# Mutations in a nanobody designed against FliW

The target was the bacterial flagellar assembly factor FliW: MPKQKQTLIIPRLGTVRLSRRDIFHFPAGLIGFEQLKDYILVGSPDMEPLRWLIAVEDPTVGLPVLLPWYVLPHYELPAAYTDVTTYVPLVVVTLAAQATQITVNLKAPIVLNIRSRQGQQLILPGDRYSATHPLMLSADVASL

The starting nanobody, numbered sequentially along its chain: EVQLVESGGGLVQAGGSLRLSCVASGITKLSLLLAWYRQPPGNERDWVATIYRTKPQYADSVKGRFTVSRDNAKNTLYLQMNSLEPEDTATYYCWDPDRRIWGQGTLVTVSS

In silico complex, binder last:
């Protein structure tokens, strides 16, 4: 079993060393990027609380993500995904030049299974969660 | 190794108060986002409170009775529980979502 780390050059983030355990496989891909199947989650203390979900196959594709509880403290996933020690939900941030225009997609969370190293993107039913939730309602994140 | 250890649970009469502590060890800096959950006997874990930096949020069932706070110098998260009711009986856990670690839990039993 190879234990070698791979090196990945990521635009905007530089060079990242990774191993196979860092990779999450998305059998259905992500919405808008269905052909890209393998992703890594990259972050650092300097980028708190944002992280980046980067396509290994094409590192120019990267999605800024947050844990949803930074935006809504009581965000709920469907019952199948409530074990937070197995499932890590991520919500995609749509960046904008003005902070008041930055939004978060609470309706289509990306769920990572850290045991199986699988990932999938859900579309939550109904209208409880918005695909364009303003981040500035979490002004504590921006001001602190 | 990073660990969260809860303490302060016990048996208390309805209407009483308890203060729970969650001490984080193996770290130099407490995470910005921390939470308390509870698991009533025979049930799933339920969200109780979250604190982001200094700003708390509460479940409706505990609002006005429970207060979450943190002491970054002591790497400790607190839950002050007042006006306890039998429905508050549960094992209480602290949760660090960024590190994905749970504490081991502390049992709170509220007798009528």
């Amino acid at each position: 079993m190879p234990k070698q780390k791979q090196t990945l050059i990521i635009p905007r983030l530089g060079t990242v060393r990774l191993s196979r355990r860092d990779i999450f496989h998305f059998p259905a891909g992500l919405i808008g990027f269905e052909q890209l199947k393998d992703y890594i989650l990259v972050g650092s203390p300097d980028m708190e609380p944002l992280r980046w979900l980067i396509a290994v196959e094409d590192p120019t594709v990267g999605l800024p993500v947050l844990l949803p509880w930074y935006v809504l403290p009581h965000y709920e996933l469907p019952a199948a995904y409530t074990d937070v020690t197995t499932y890590v939900p991520l919500v995609v941030v749509t960046l904008a030049a003005q902070a008041t225009q930055i939004t978060v997609n609470l309706k289509a969370p990306i769920v990572l299974n850290i045991r199986s190293r699988q990932g999938q993107q859900l579309i939550l039913p109904g209208d409880r969660y918005s695909a364009t939730h303003p981040l500035m309602l979490s002004a504590d994140v921006a001001s602190l | 190794e990073v660990q969260l250890v809860e303490s302060g649970g016990g048996l208390v009469q309805a209407g009483g108060s308890l203060r729970l502590s969650c001490v984080a060890s193996g770290i130099t800096k407490l995470s910005l986002l921390l939470a308390w959950y509870r698991q009533p006997p025979g049930n799933e874990r339920d969200w109780v409170a979250t604190i982001y930096r200094t700003k708390p949020q509460y479940a409706d069932s505990v609002k006005g009775r429970f207060t979450v706070s943190r002491d970054n110098a002591k790497n400790t998260l607190y839950l002050q529980m007042n006006s306890l009711e039998p429905e508050d009986t549960a094992t209480y856990y602290c949760w660090d979502p960024d590190r994905r670690i749970w504490g081991q839990g502390t049992l709170v039993t509220v007798s009528s």

None of these binders was made or assayed, and all structures and effects on binding are predictions.

Mutant 1. L33V/Y52L changed two residues of the starting design, the first baseline. In CDR1, L33 lay against target W69 and Y70; in CDR2, Y52 met target Y70, D140, V141 and L144. The pair was predicted to impair binding and was dropped. The binder could not be placed reliably. Smaller side chains may have covered the aromatic rings poorly, but neither mutation could be blamed individually.

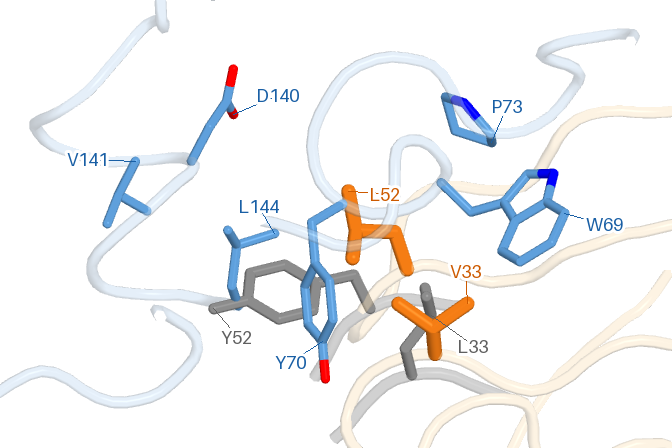
L33V/Y52L near target W69, Y70, D140 and L144, with old side chains gray, new ones orange and target residues blue. In every panel, a dashed line is a polar contact in that particular model; the text counts only contacts that most of the models share.

Mutant 2. T50I replaced a CDR2 threonine that only grazed target P73. It was computed to be unfavorable, so the baseline stood. No dependable binding mode emerged, and the faint original contact offered little explanation.

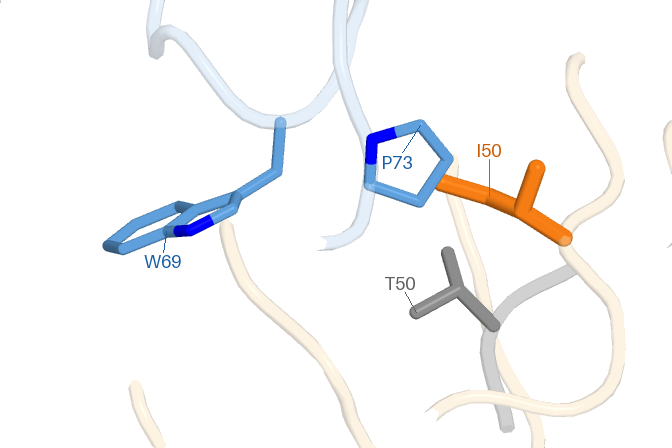
T50I beside target W69 and P73.

Mutant 3. L33P put proline in place of the CDR1 leucine resting on target W69 and Y70. The mutation was predicted to destabilize the complex and was set aside. The binder's position became uncertain. Proline is shorter and restricts the backbone, which may have suited this version of the interface poorly.

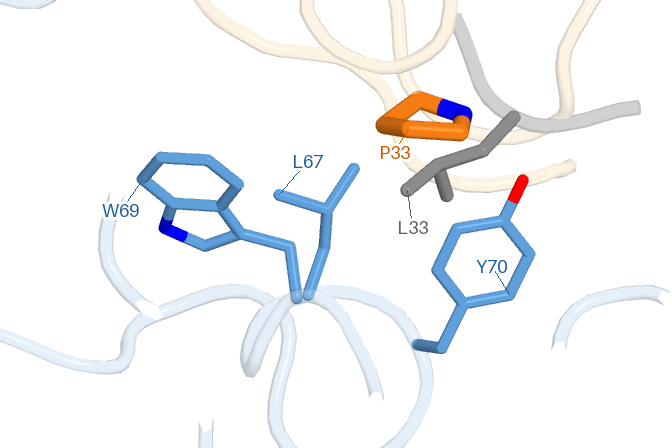
L33P with target L67, W69 and Y70.

Mutant 4. P97F exchanged a CDR3 proline lying against target W69. It was predicted to be harmless but no help, and was not kept. The phenylalanine also met W69. Binder R100 gained a hydrogen bond to the backbone of target T85, while binder W47 lost touch with target P73, changes that may have offset each other.

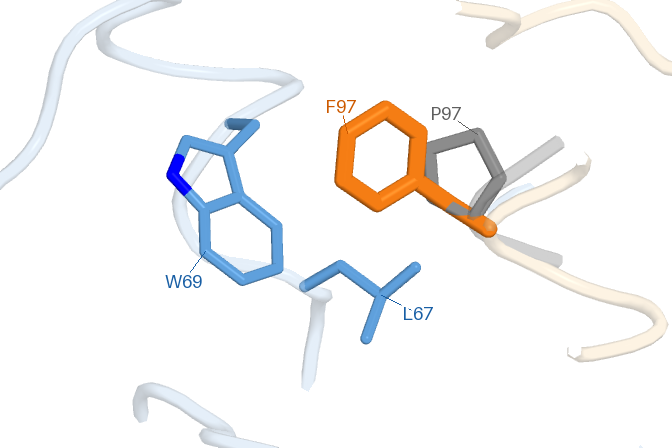
P97F next to target L67 and W69.

Mutant 5. K55M removed a CDR2 lysine that leaned on target D140 and formed a salt bridge with it. This was predicted to be harmful, and the baseline stayed. The model gave no trustworthy placement. Methionine is long like lysine but uncharged, so the starting interface may have depended on that charge pair.

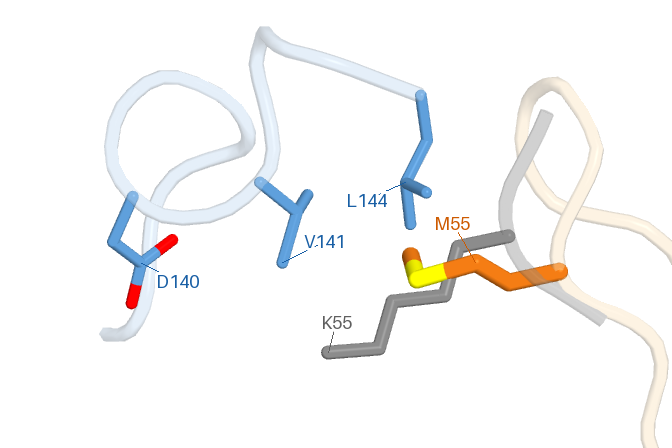
K55M near target D140, V141 and L144.

Mutant 6. K29S/L33A shortened two CDR1 residues: K29, which brushed target E48, and L33, which covered target W69 and Y70. Together they were computed to be unfavorable and were discarded. The binding mode was unresolved. Lost hydrophobic contact at position 33 was a plausible cause, though the lysine's removal could also have mattered.

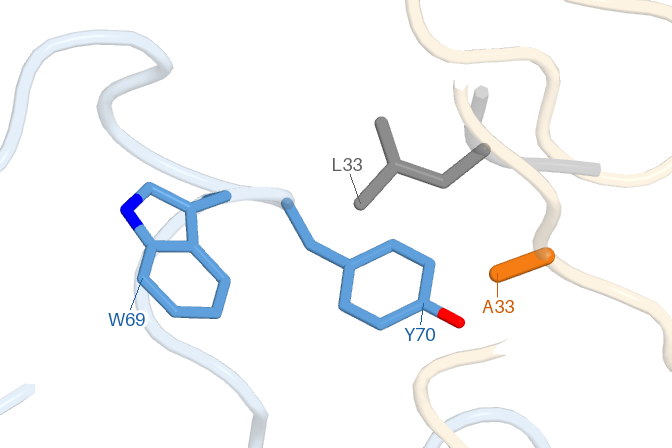
L33A facing target W69 and Y70.

Mutant 7. Q57A/P97F combined a mutation at the CDR2 glutamine touching target P73 with one at the CDR3 proline touching target W69. The combination was predicted to improve binding greatly and became the baseline. The binder shifted, with A57 against target P73 and H74 and F97 against W69. Binder Y37 reached target V84, binder R100 and W102 hydrogen-bonded to target T85, and binder W47 left P73. Since P97F alone had been neutral, the small alanine probably allowed a closer fit, although it may have needed F97 to do so.

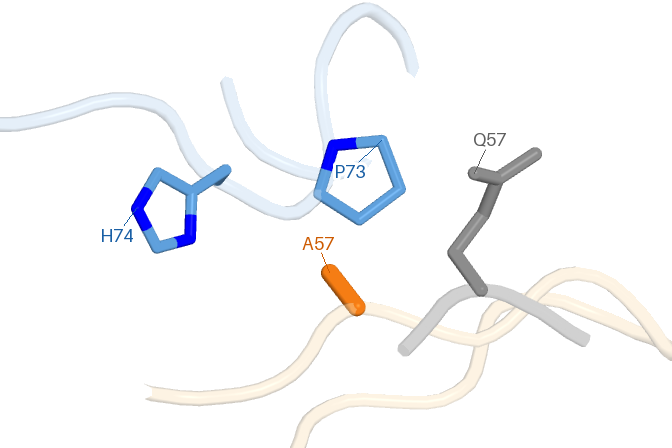
Q57A beside target P73 and H74.

Mutant 8. L33P was tried on the new baseline, where the leucine still contacted target W69 and Y70. It was computed to be favorable and was carried forward. Proline kept both contacts. Binder T50 now met target P73 and binder D98 met target L67, while binder W102 traded its hydrogen bond with target T85 for packing. The compact ring apparently suited the shifted binder. Compared with mutant 3, this showed how a mutation's predicted effect can reverse with its background.

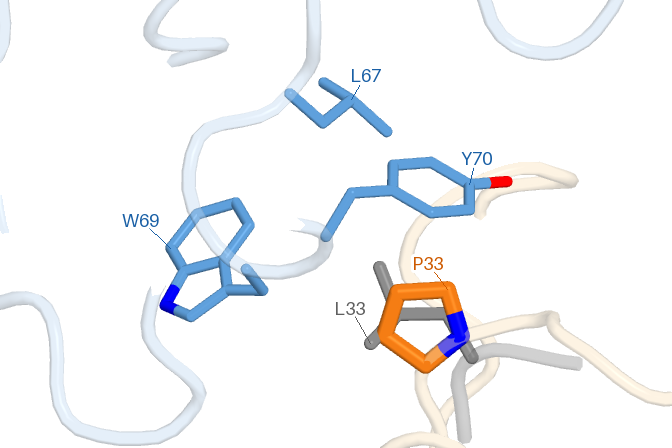
L33P against target L67, W69 and Y70.

Mutant 9. D98Y replaced a CDR3 aspartate that formed a salt bridge with target R51, hydrogen-bonded to target Y70 and touched target L67. It was predicted to destabilize the complex severely and was rejected. Tyrosine lay against target P49, R51, L67 and Y70, and its backbone hydrogen-bonded to R51. That broader contact apparently could not replace the salt bridge and the bond to Y70.

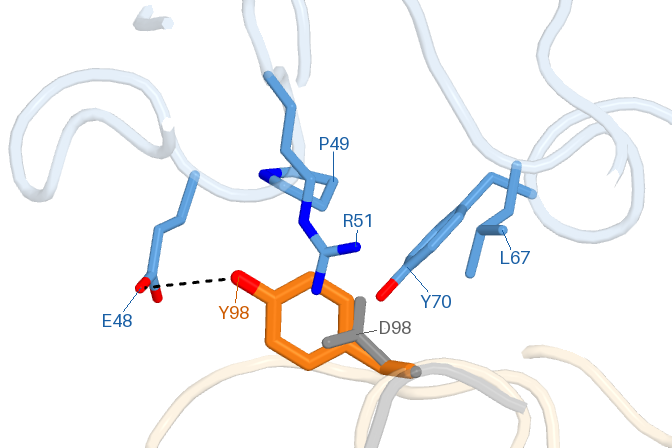
D98Y among target P49, R51, L67 and Y70.

Mutant 10. K55I changed the CDR2 lysine, which by now only skimmed target P73 and D140. Predicted binding was essentially unchanged, as was the baseline. Isoleucine settled against P73, binder R53 formed a salt bridge with D140, and binder D98 packed against target Y70. Unlike in mutant 5, the lysine had no salt bridge to lose, which probably made it dispensable.

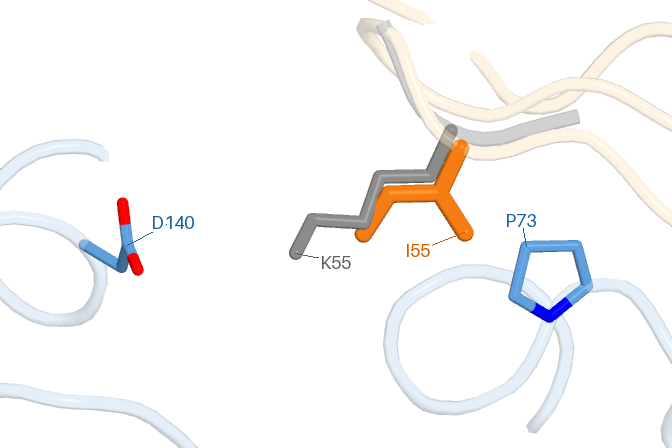
K55I with target P73 and D140.

Mutant 11. Y52I swapped the CDR2 tyrosine resting on target Y70 for a branched aliphatic residue. The swap was predicted to impair binding and was not retained. Isoleucine touched target W69, Y70 and P73, and binder L32, R53 and K55 gained contacts. However, binder D98 lost its salt bridge with target R51 and its contact with target L67. The cost may therefore have arisen in another loop.

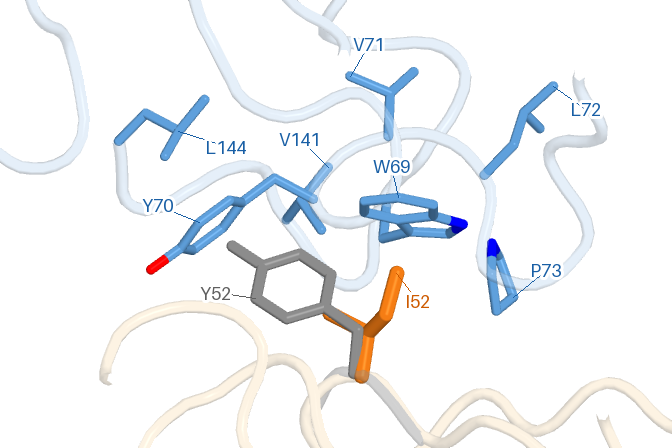
Y52I near target W69, Y70 and P73.

Mutant 12. P33I/W95I altered the CDR1 proline on target W69 and Y70 and the CDR3 tryptophan on target V84. The pair was computed to be highly unfavorable, leaving the baseline in place. Both isoleucines kept those partners, but the binder moved. Binder W47 returned to target P73 and H74, while binder Y37 lost target V84, A57 lost H74, and R100 lost its bond to target T85. Either mutation could have undone these gains from mutant 7.

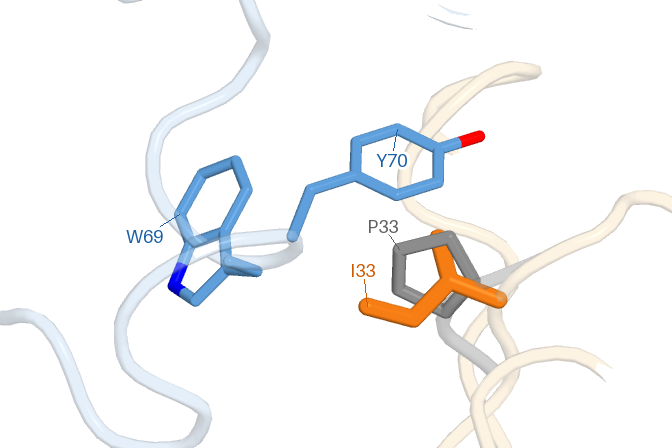
P33I facing target W69 and Y70.

Mutant 13. D98S put a small neutral residue in place of the CDR3 aspartate that engaged target R51, L67 and Y70. It was predicted to be very harmful and was dropped. No reliable arrangement of the complex was found. With both serine and tyrosine faring badly, the negative charge seemed the likely requirement.

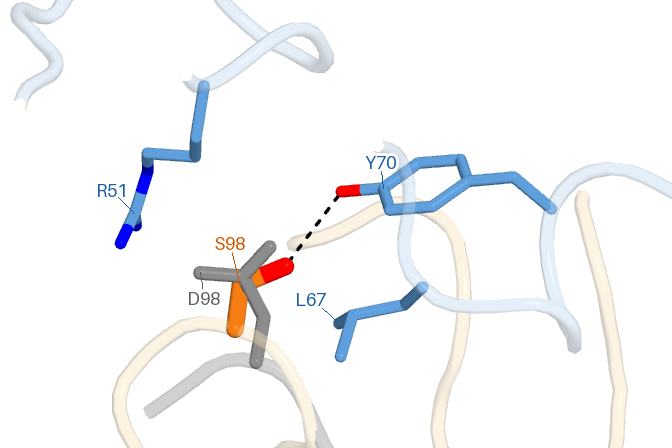
D98S with target R51, L67 and Y70.

Mutant 14. Y52W enlarged the CDR2 aromatic residue lying against target Y70. A large loss of binding was predicted, so tyrosine stayed. Tryptophan kept the contact and added a hydrogen bond to the Y70 backbone, so the contacts did not explain the result. Alongside Y52I, it suggested a preference for tyrosine's particular size and shape.

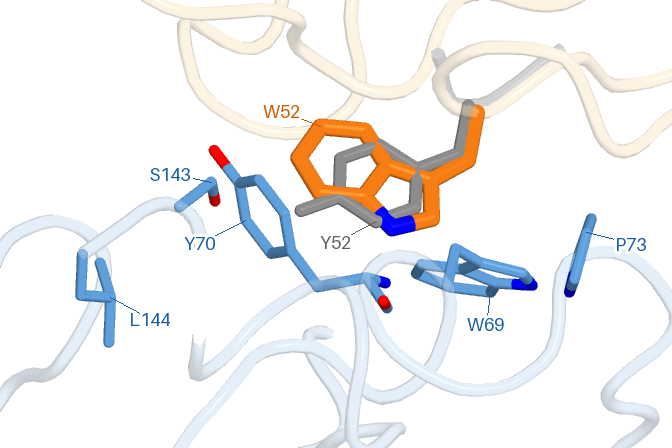
Y52W near target W69, Y70 and P73.

Mutant 15. L32P changed a CDR1 leucine that made only glancing contact with target Y70. It was predicted to stabilize the complex and joined the baseline. Proline's contact was just as faint, and nothing else at the interface accounted for the gain. A proline next to binder P33 may have stiffened the loop in a useful shape.

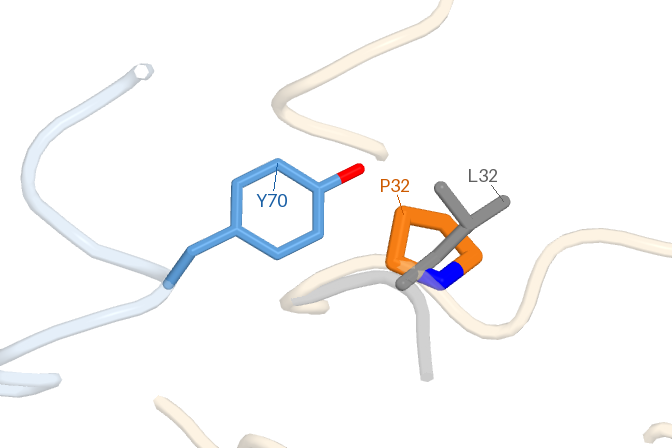
L32P beside target Y70.

Mutant 16. P33L/Y58S restored leucine where the CDR1 proline met target W69 and Y70, and replaced a CDR2 tyrosine with no persistent target contact. The pair was computed to be strongly unfavorable and was discarded. Leucine touched both rings, and S58 stayed out of contact. Binder D98 lost target L67, and binder W102 went back from packing to hydrogen bonding with target T85. This reversed part of mutant 8, hinting at the loss of proline, though Y58S may have contributed.

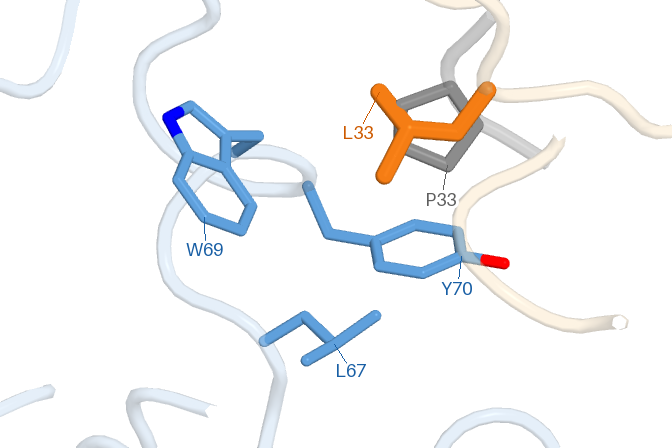
P33L with target L67, W69 and Y70.

Mutant 17. R100P replaced a CDR3 arginine that hydrogen-bonded to the backbone of target V84 and T85 and lay along target V88. It was predicted to impair binding sharply, and the baseline held. Proline made no lasting target contact, although binder D98 gained packing against target Y70. Proline has neither arginine's reach nor its hydrogen-bond donors, and it may also have distorted the loop.

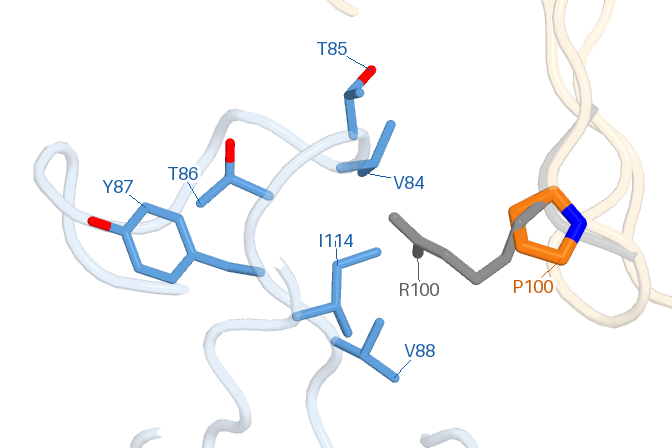
R100P near target V84, T85 and V88.

Mutant 18. T54N exchanged a CDR2 threonine that hydrogen-bonded to target D140. The mutation was predicted to be harmless, without benefit, and was not adopted. Asparagine made no consistent contact with the target, suggesting that the bond had contributed little.

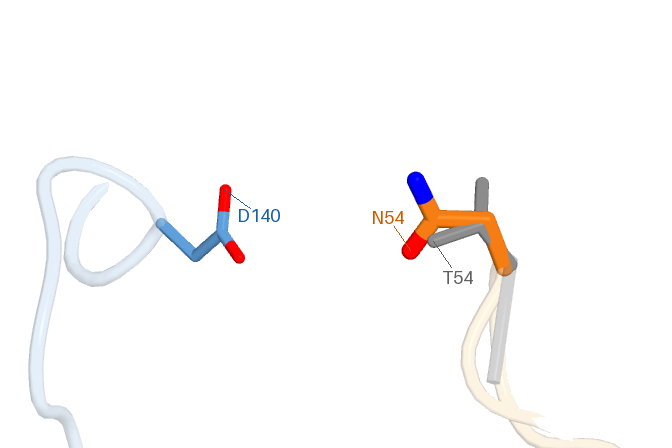
T54N next to target D140.

The best design was mutant 15, carrying L32P/L33P/Q57A/P97F. It was predicted to bind far better than the start, with a confidently modelled interface: EVQLVESGGGLVQAGGSLRLSCVASGITKLSPPLAWYRQPPGNERDWVATIYRTKPAYADSVKGRFTVSRDNAKNTLYLQMNSLEPEDTATYYCWDFDRRIWGQGTLVTVSS

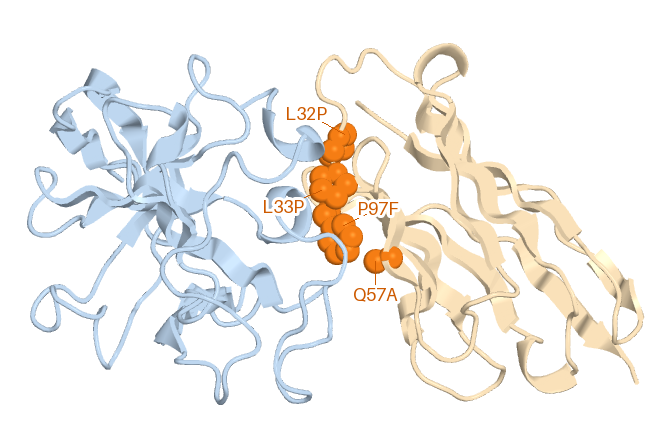
The whole final complex, with the target pale blue, the binder pale orange and side chains that differ from the start as orange spheres.

The predictions favored a binder with two polar anchors in CDR3: an aspartate at 98 for target R51 and Y70, and an arginine at 100 for the backbone of target V84 and T85. Around target W69 and Y70, they favored tyrosine at binder position 52 and, once A57 and F97 were present, prolines at 32 and 33. A small alanine at 57 suited target P73 and H74, at least alongside F97. Binder Y37, W95 and W102 supplied aromatic cover for target V84, though none was mutated alone. Binder positions 54 and 55, near target D140, tolerated the mutations tried after the binder had shifted.

The predictions argued against removing the charge at 98, putting proline at 100, or replacing Y52 with isoleucine or tryptophan. Extra contacts did not reliably help, particularly when they came at the expense of the salt bridge to target R51.